Fitting a minibinder to a Dabb family protein

How does a small helical protein grip a surface that is partly greasy and partly charged? The target, a Dabb family protein from Anaerolineae, offers a mostly helical site with valine, proline and isoleucine in the middle and polar side chains at either end. A binder has to cover the hydrocarbon without stranding polar groups that were content in water.

Target sequence: MIRHVVLLKFKPEASAAERDDLVKMLGQLAHDVETVRELSVGVDFDGSARACDLALIVDFDDREGLNTYAVHPMHIPVKKRIGELCEGVYVVDYELA

Starting binder, 77 residues: SSEELEFDEDDTKEEVKDKIADQLDNDPVEYVIEALIENGLDNADKAIKLWKEVLDEEELEELKEVLEILKEFFEKR

Predicted structure:
């Protein structure tokens, strides 16, 4: 089992509506990409100096599932939108015991 | 057009992505290729199989052409 963790920081000019739309787009990936086993998206509530703005956590059965997700037609527009709205993108991929 | 793509021998992955973005500009093929550069070109056949359902013939041919160029470029380094 592979866990893909993404932390995002929005650009200051990203509007509240745009931020909400990205969160919805991220959530939709669970339905659009067949290799997604589990998906969680959440917005930071604290806003501390170290905080990012949102987290995406995606689980796959194996690395093949992650590789399919990375190049999937339904994921690519979301990645493009992340690049447009975010100034920070931080990723960790690891195996679950 | 993929015909205008030229890479310098010492280009980094980021410089290759920048040149692709300049040439393909907002093309869905641009973003697929960038994802393949980041995640490994050994996923190219998987990407072609997934994207043949959404790309037209010209876009699919462009994807294949650019991927061939990139495979040769990265294999020589």
């Amino acid at each position: 089992m592979i866990r893909h963790v993404v932390l995002l920081k929005f650009k200051p000019e990203a509007s509240a509506a745009e931020r909400d739309d990205l969160v919805k787009m991220l959530g939709q990936l669970a339905h659009d990409v067949e290799t997604v086993r589990e998906l969680s998206v959440g917005v930071d509530f604290d806003g501390s100096a170290r905080a990012c703005d949102l987290a995406l956590i995606v689980d796959f059965d194996d690395r093949e599932g992650l590789n399919t997700y990375a190049v999937h037609p339904m994921h690519i527009p979301v990645k493009k939108r992340i690049g447009e709205l975010c100034e920070g993108v931080y990723v960790v991929d690891y195996e679950l015991a | 057009s993929s015909e205008e793509l030229e890479f310098d021998e010492d280009d980094t992955k980021e410089e290759v992505k920048d040149k692709i973005a300049d040439q393909l500009d907002n093309d869905p093929v641009e973003y697929v290729i960038e994802a393949l550069i980041e995640n490994g070109l050994d996923n190219a056949d998987k990407a072609i199989k997934l994207w043949k359902e959404v790309l037209d013939e010209e876009e699919l041919e462009e994807l294949k052409e650019v991927l061939e160029i990139l495979k040769e470029f990265f294999e020589k380094r």

Every structure and outcome here is computed, with verdicts drawn from predicted interface scores rather than measured affinities.

At the start, the binder's second and third helices lie across target V71, H72, P73 and I76. Target E64, N67 and T68 flank that patch on one side, and K79 and K80 on the other. Each variant is compared with the parent, the best design so far. Swaps are always in the binder.

1. Q: What does S2->V do near the binder's N-terminus? A: S2 sits in a loop with no lasting contact to the target. Predicted binding is unchanged, and the parent stays. Valine makes no contact either, so its extra hydrocarbon presumably has nothing to cover.

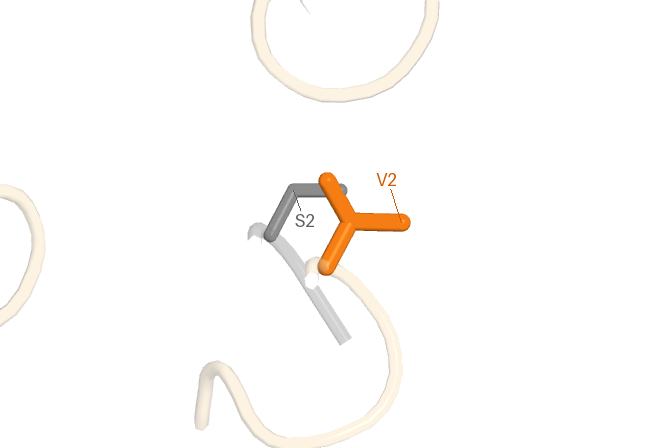
S2->V, with the old side chain gray and the new one orange; target residues, blue in these close-ups, are too distant to appear. Here and below, any dashes link polar atoms that lie close in one sampled model; only those that persist from model to model count as bonds in the text.

2. Q: How does N26->S fare? A: N26 lies in the loop before helix 2, clear of the target. The swap is predicted to be tolerated, without gain, and is not kept. Serine also stays out of the interface, where one small polar residue probably serves as well as another.

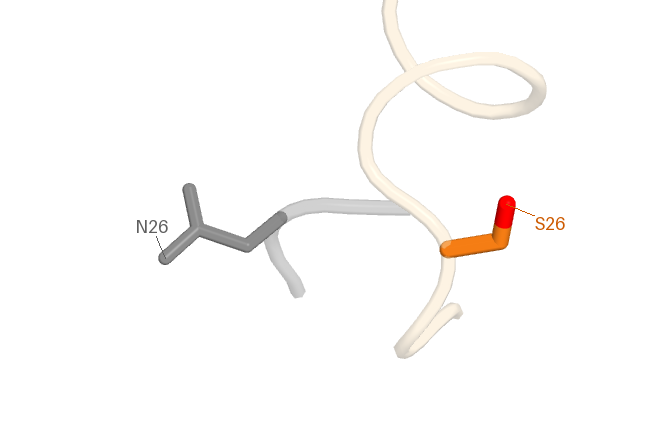
N26->S, with the old binder laid onto the new pose and no target residue near enough to draw.

3. Q: What happens with L36->F in helix 2? A: L36 rests against target V71. This variant is expected to be a weaker binder and is dropped. Its placement on the target is uncertain, so its contacts cannot be read. A rigid ring may simply not fit the space that leucine fills.

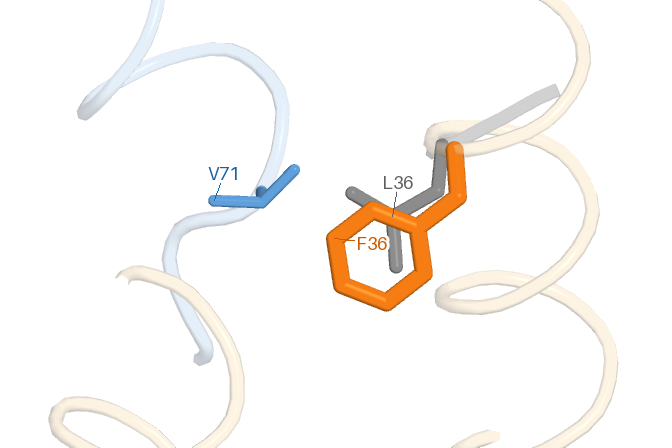
L36->F beside target V71.

4. Q: What comes of N39->R, further along helix 2? A: N39 touches target A70. Predicted binding is improved, and this variant becomes the parent. Arginine keeps A70 and extends to target L66 and N67, while binder N43 gains a hydrogen bond to N67. No salt bridge appears, so the likely benefit is reach: a long side chain covers more of the target helix.

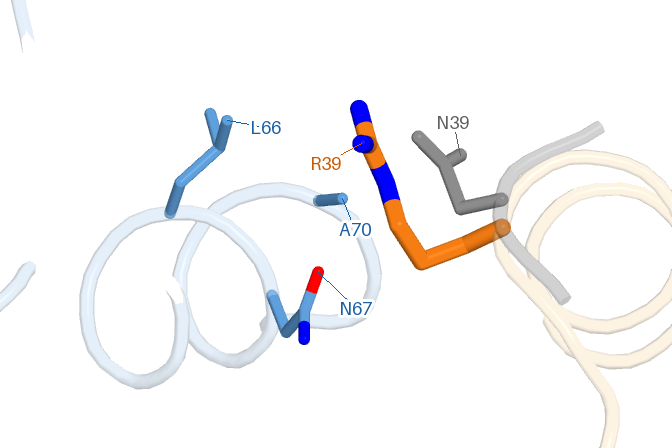
N39->R with target L66, N67 and A70.

5. Q: What about L41->E with N43->A, in the loop between helices 2 and 3? A: L41 has no regular target contact, while N43 lies against target N67 and hydrogen-bonds to it. The pair is predicted to be severely damaging and is discarded. No reliable bound arrangement emerges. Alanine cannot make that hydrogen bond, and a charge replacing leucine might unsettle the binder's own fold, but this variant cannot separate the two.

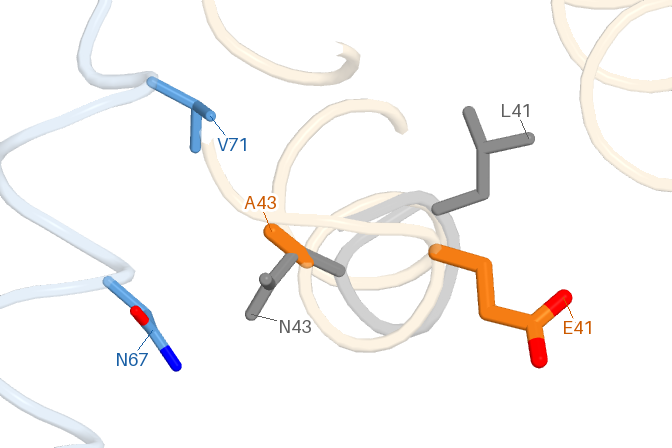
L41->E and N43->A, with target N67 and V71.

6. Q: How do D27->E and P28->T play out at the start of helix 2? A: Neither old residue holds a contact with the target. The variant is superior by the score, and both swaps pass into the new parent. E27 lies along target K80 and forms a salt bridge with it, while T28 stays off the interface. Binder Y31 loses target I76, and N43 loses its hydrogen bond to target N67. Glutamate's extra methylene plausibly brings the charge within reach of the lysine, though removing proline could also adjust the helix, so neither swap gets sole credit.

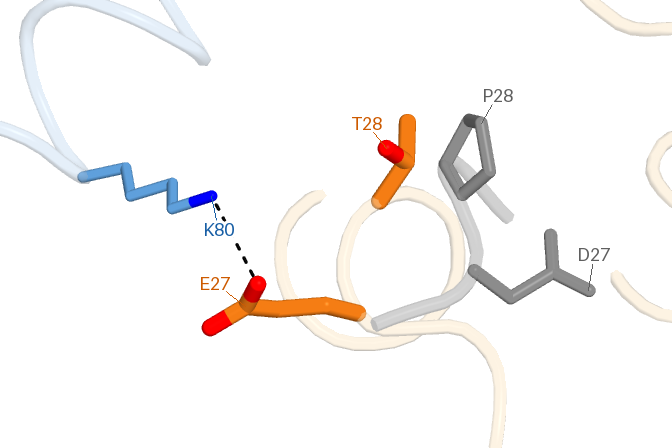
D27->E and P28->T, with target K80.

7. Q: What is the effect of E38->W plus N43->Q? A: E38, in helix 2, forms a salt bridge with target K79, and N43 touches target N67. Predicted binding is reduced, so the parent stands. Tryptophan gives up the bridge and finds no new partner, while glutamine still meets N67. Binder Y31 regains target I76, and K46 adds a hydrogen bond to the backbone of target E64. The lost charge pair could outweigh these gains, but the longer amide at 43 may also be responsible.

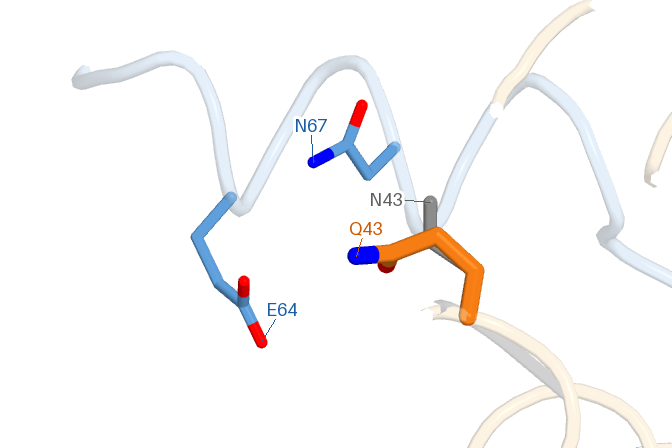
N43->Q with target E64 and N67.

8. Q: And N43->D by itself? A: N43 presents a neutral amide to target N67. The variant is expected to be a much weaker binder and is set aside. Aspartate still touches N67, but binder R39 loses target L66 and N67. The two side chains are nearly the same shape, which points to chemistry. Aspartate lacks the amide's hydrogen-bond donor, and its charge may be costly to bury, sit poorly near target E64 or draw R39 away.

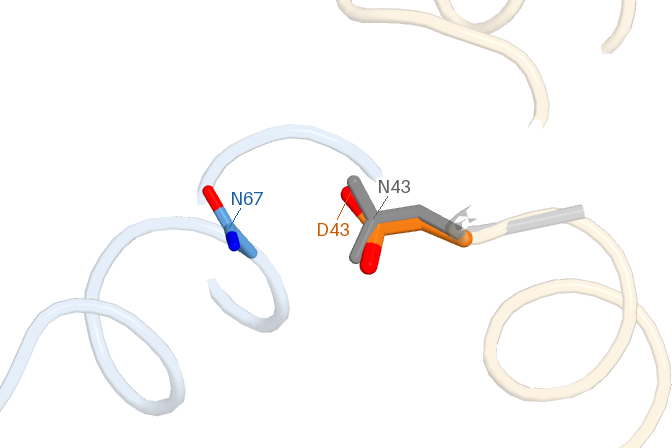
N43->D beside target N67.

9. Q: Where does E27->Q with N43->I lead? A: E27 pairs with the charge of target K80, and N43 adjoins target N67. The result is inferior by the score and is not carried forward. Q27 makes a hydrogen bond to K80 in place of the salt bridge, and I43 touches both N67 and target V71. Neutralizing the charge pair could be the cost, as could setting a greasy, branched residue against an amide.

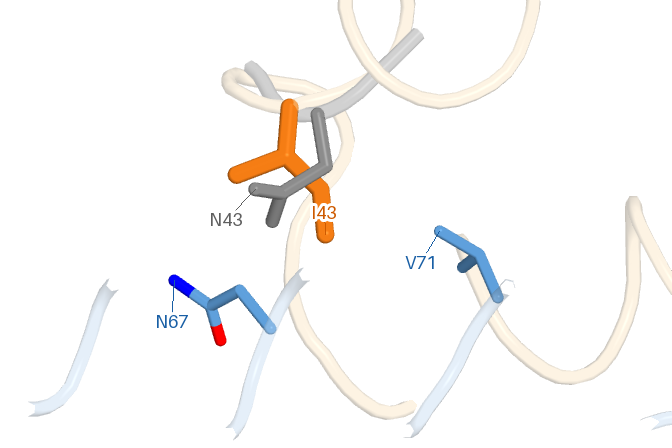
N43->I with target N67 and V71.

10. Q: What follows from Y31->S and V32->R in helix 2? A: Y31 leans on target K80, and V32 only grazes target I76. Predicted binding is reduced, and both swaps are dropped. Serine leaves K80 and just brushes I76, which binder R32 and A35 now contact. Binder R39 gains a hydrogen bond to target N67, but W51 loses target H72. Trading two largely nonpolar side chains for polar ones may suit this greasy spot poorly, though their separate effects are unknown.

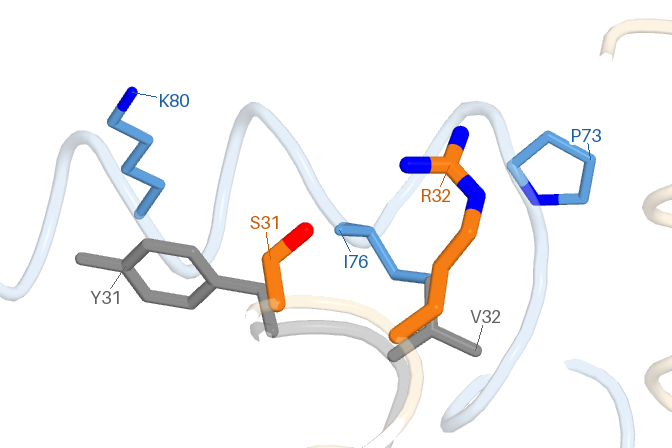
Y31->S and V32->R, with target P73, I76 and K80.

11. Q: What does Y31->L do on its own? A: In the parent, the tyrosine contacts target K80 but not I76. The swap is predicted to be advantageous, and the variant takes over as parent. Leucine touches both residues, and binder K46 gains a hydrogen bond to the backbone of target E64. A compact aliphatic group probably fits between the isoleucine and the lysine's hydrocarbon stem better than a flat ring does, while offering bulk that serine lacks.

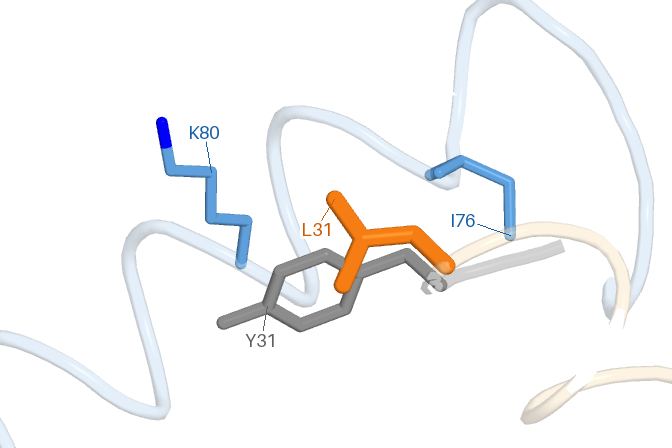
Y31->L with target I76 and K80.

12. Q: How does helix 3 respond to K46->I with L50->Y? A: K46 forms a salt bridge and a backbone hydrogen bond with target E64, and it touches and hydrogen-bonds to target T68. L50 covers target H72 and P73. Predicted binding is unchanged, and the parent remains. I46 retains only a nonpolar contact with T68. Y50 keeps H72 and P73, adds T68, and reaches target E34 with a hydrogen bond. The gains might offset the losses, or neither might matter much.

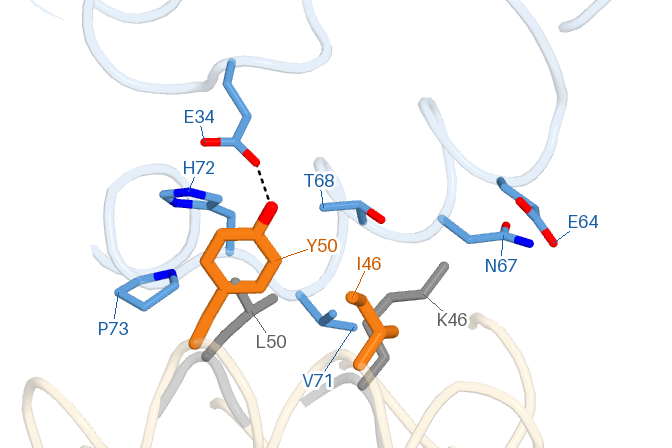
K46->I and L50->Y, with target E34, E64, N67, T68, V71, H72 and P73.

13. Q: What if K46->I comes alone? A: K46 again starts with its polar links to target E64 and T68. The variant is level with the parent by the score and is not adopted. Isoleucine loses those links and only skims T68, so there was apparently little loss for Y50 to offset. Exposed polar contacts can be worth little because water satisfies the same groups, which may be the case here.

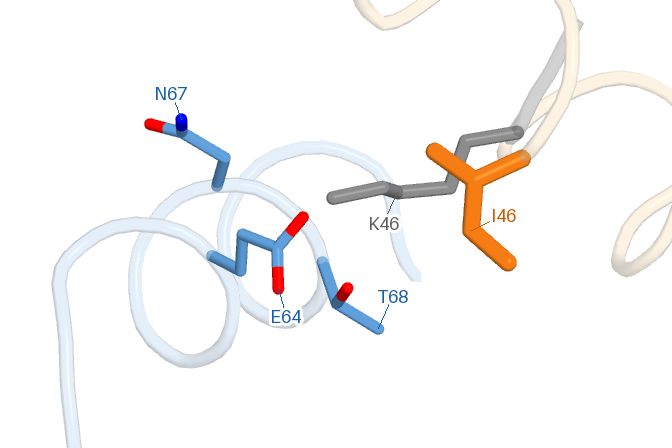
K46->I with target E64, N67 and T68.

14. Q: How does N43->A do as a single swap? A: N43 sits against target N67, with no hydrogen bond in this parent. The variant is expected to be a weaker binder and is rejected. Alanine scarcely reaches N67, binder R39 loses that residue too, and K46 loses its bonds to target E64. New contacts, binder V32 with target I76 and an R39 salt bridge to target D93, evidently do not compensate. Asparagine may help seat this whole edge. The drop is smaller than in variant 5, hinting that L41->E added harm there, although the parents differ.

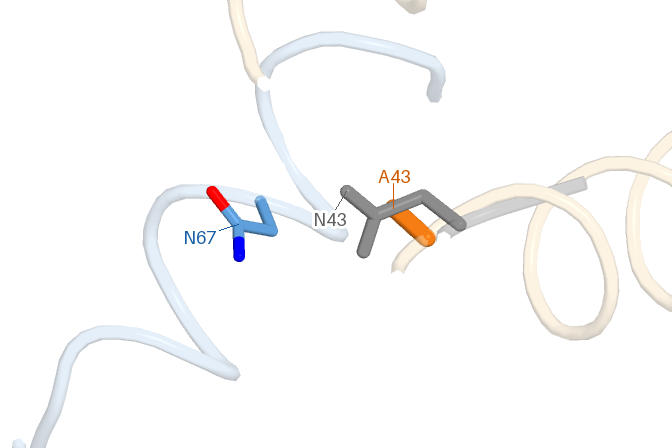
N43->A beside target N67.

15. Q: What happens with W51->L in helix 3? A: W51 spans target H72, P73 and I76 and donates a hydrogen bond to the backbone of target V71. The swap is predicted to be damaging and is not kept. Leucine holds only P73. Binder V32 moves onto I76, and R39 trades its close packing with target N67 for a hydrogen bond. Tryptophan probably suits the site because it combines a broad nonpolar face with a ring NH, and leucine supplies neither.

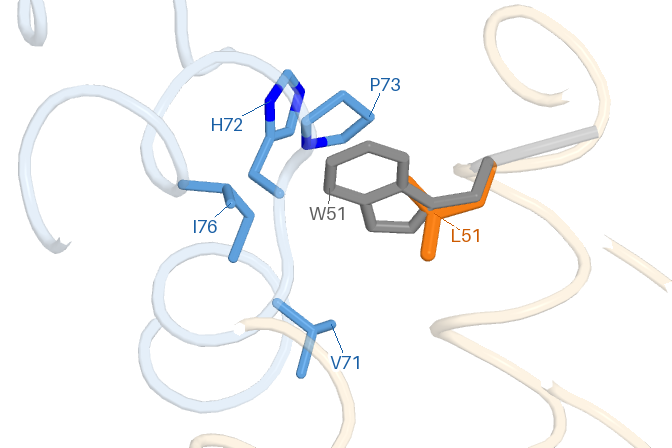
W51->L with target V71, H72, P73 and I76.

16. Q: What about D42->G together with N43->A? A: Loop residue D42 has no persistent target contact, and N43 touches target N67. The variant is inferior by the score, leaving the parent in place. Glycine contacts nothing on the target, and alanine hardly meets N67. Binder R39 again leaves N67 and pairs with target D93, while K46 loses its hydrogen bonds to target T68 and the E64 backbone. This resembles N43->A alone, suggesting that a more flexible loop cannot replace the asparagine.

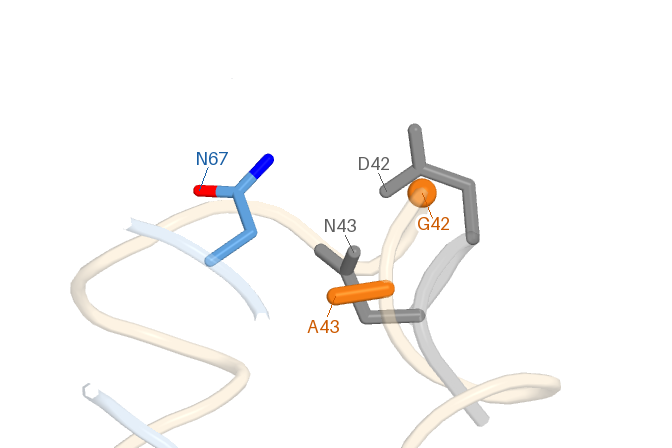
D42->G and N43->A, with target N67.

17. Q: What do K46->I and E72->K do together? A: K46 bonds to target E64 and T68, while binder E72, in helix 4, lies away from the interface. The pair is predicted to be tolerated, with no advantage, and the parent is retained. I46 makes only glancing contact with T68, and K72 has no target partner. The charge reversal is probably too remote to matter.

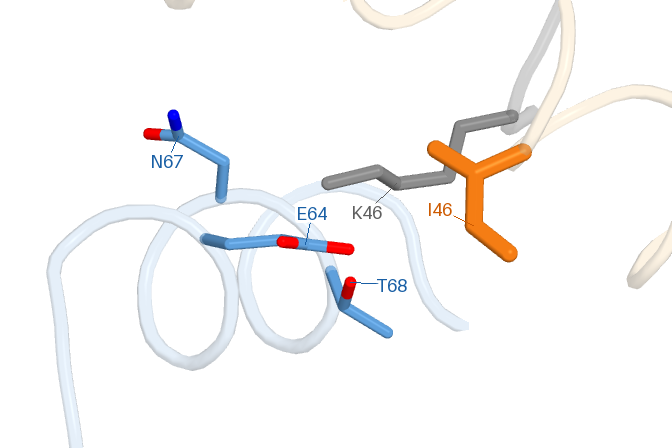
K46->I with target E64, N67 and T68.

The best design overall is variant 11, which carries N39->R, D27->E, P28->T and Y31->L. It is expected to be a much stronger binder than the starting design, and its interface is modelled with confidence.

Final binder: SSEELEFDEDDTKEEVKDKIADQLDNETVELVIEALIERGLDNADKAIKLWKEVLDEEELEELKEVLEILKEFFEKR

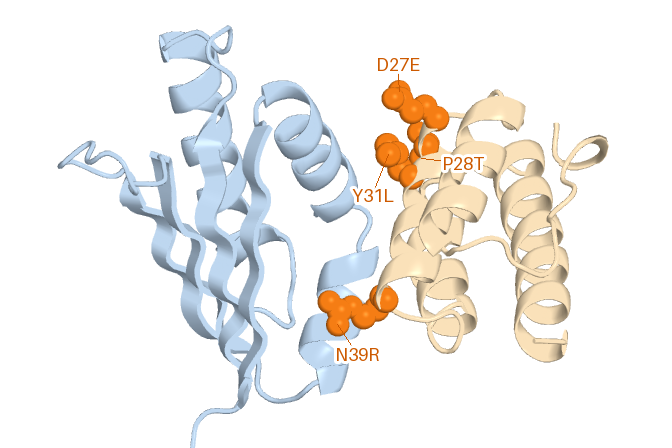
The final complex, with the target pale blue, the binder pale orange and the side chains that differ from the start as orange spheres.

So what does this target want? At the center, the predictions favor well-fitted nonpolar side chains: tryptophan at binder position 51 over target H72, P73 and I76, leucine at 36 against target V71, and leucine at 31 across target I76 and K80. Binder A47, L50 and V54 complete the cover. Tyrosine at 50 appears tolerated alongside I46, while 47 and 54 are untested.

At the edges, the predictions favor a long arginine at binder 39 along target L66, N67 and A70, and asparagine's small neutral amide at 43. Glutamates at binder 27 and 38, facing target K80 and K79, look worth keeping, though each is only tested together with another swap. Binder 46 accepts lysine or isoleucine despite their very different contacts.

The predictions argue against phenylalanine at binder 36, leucine at 51, the serine and arginine pair at 31 and 32, and alanine or especially aspartate at 43. A charge at 41 is also suspect.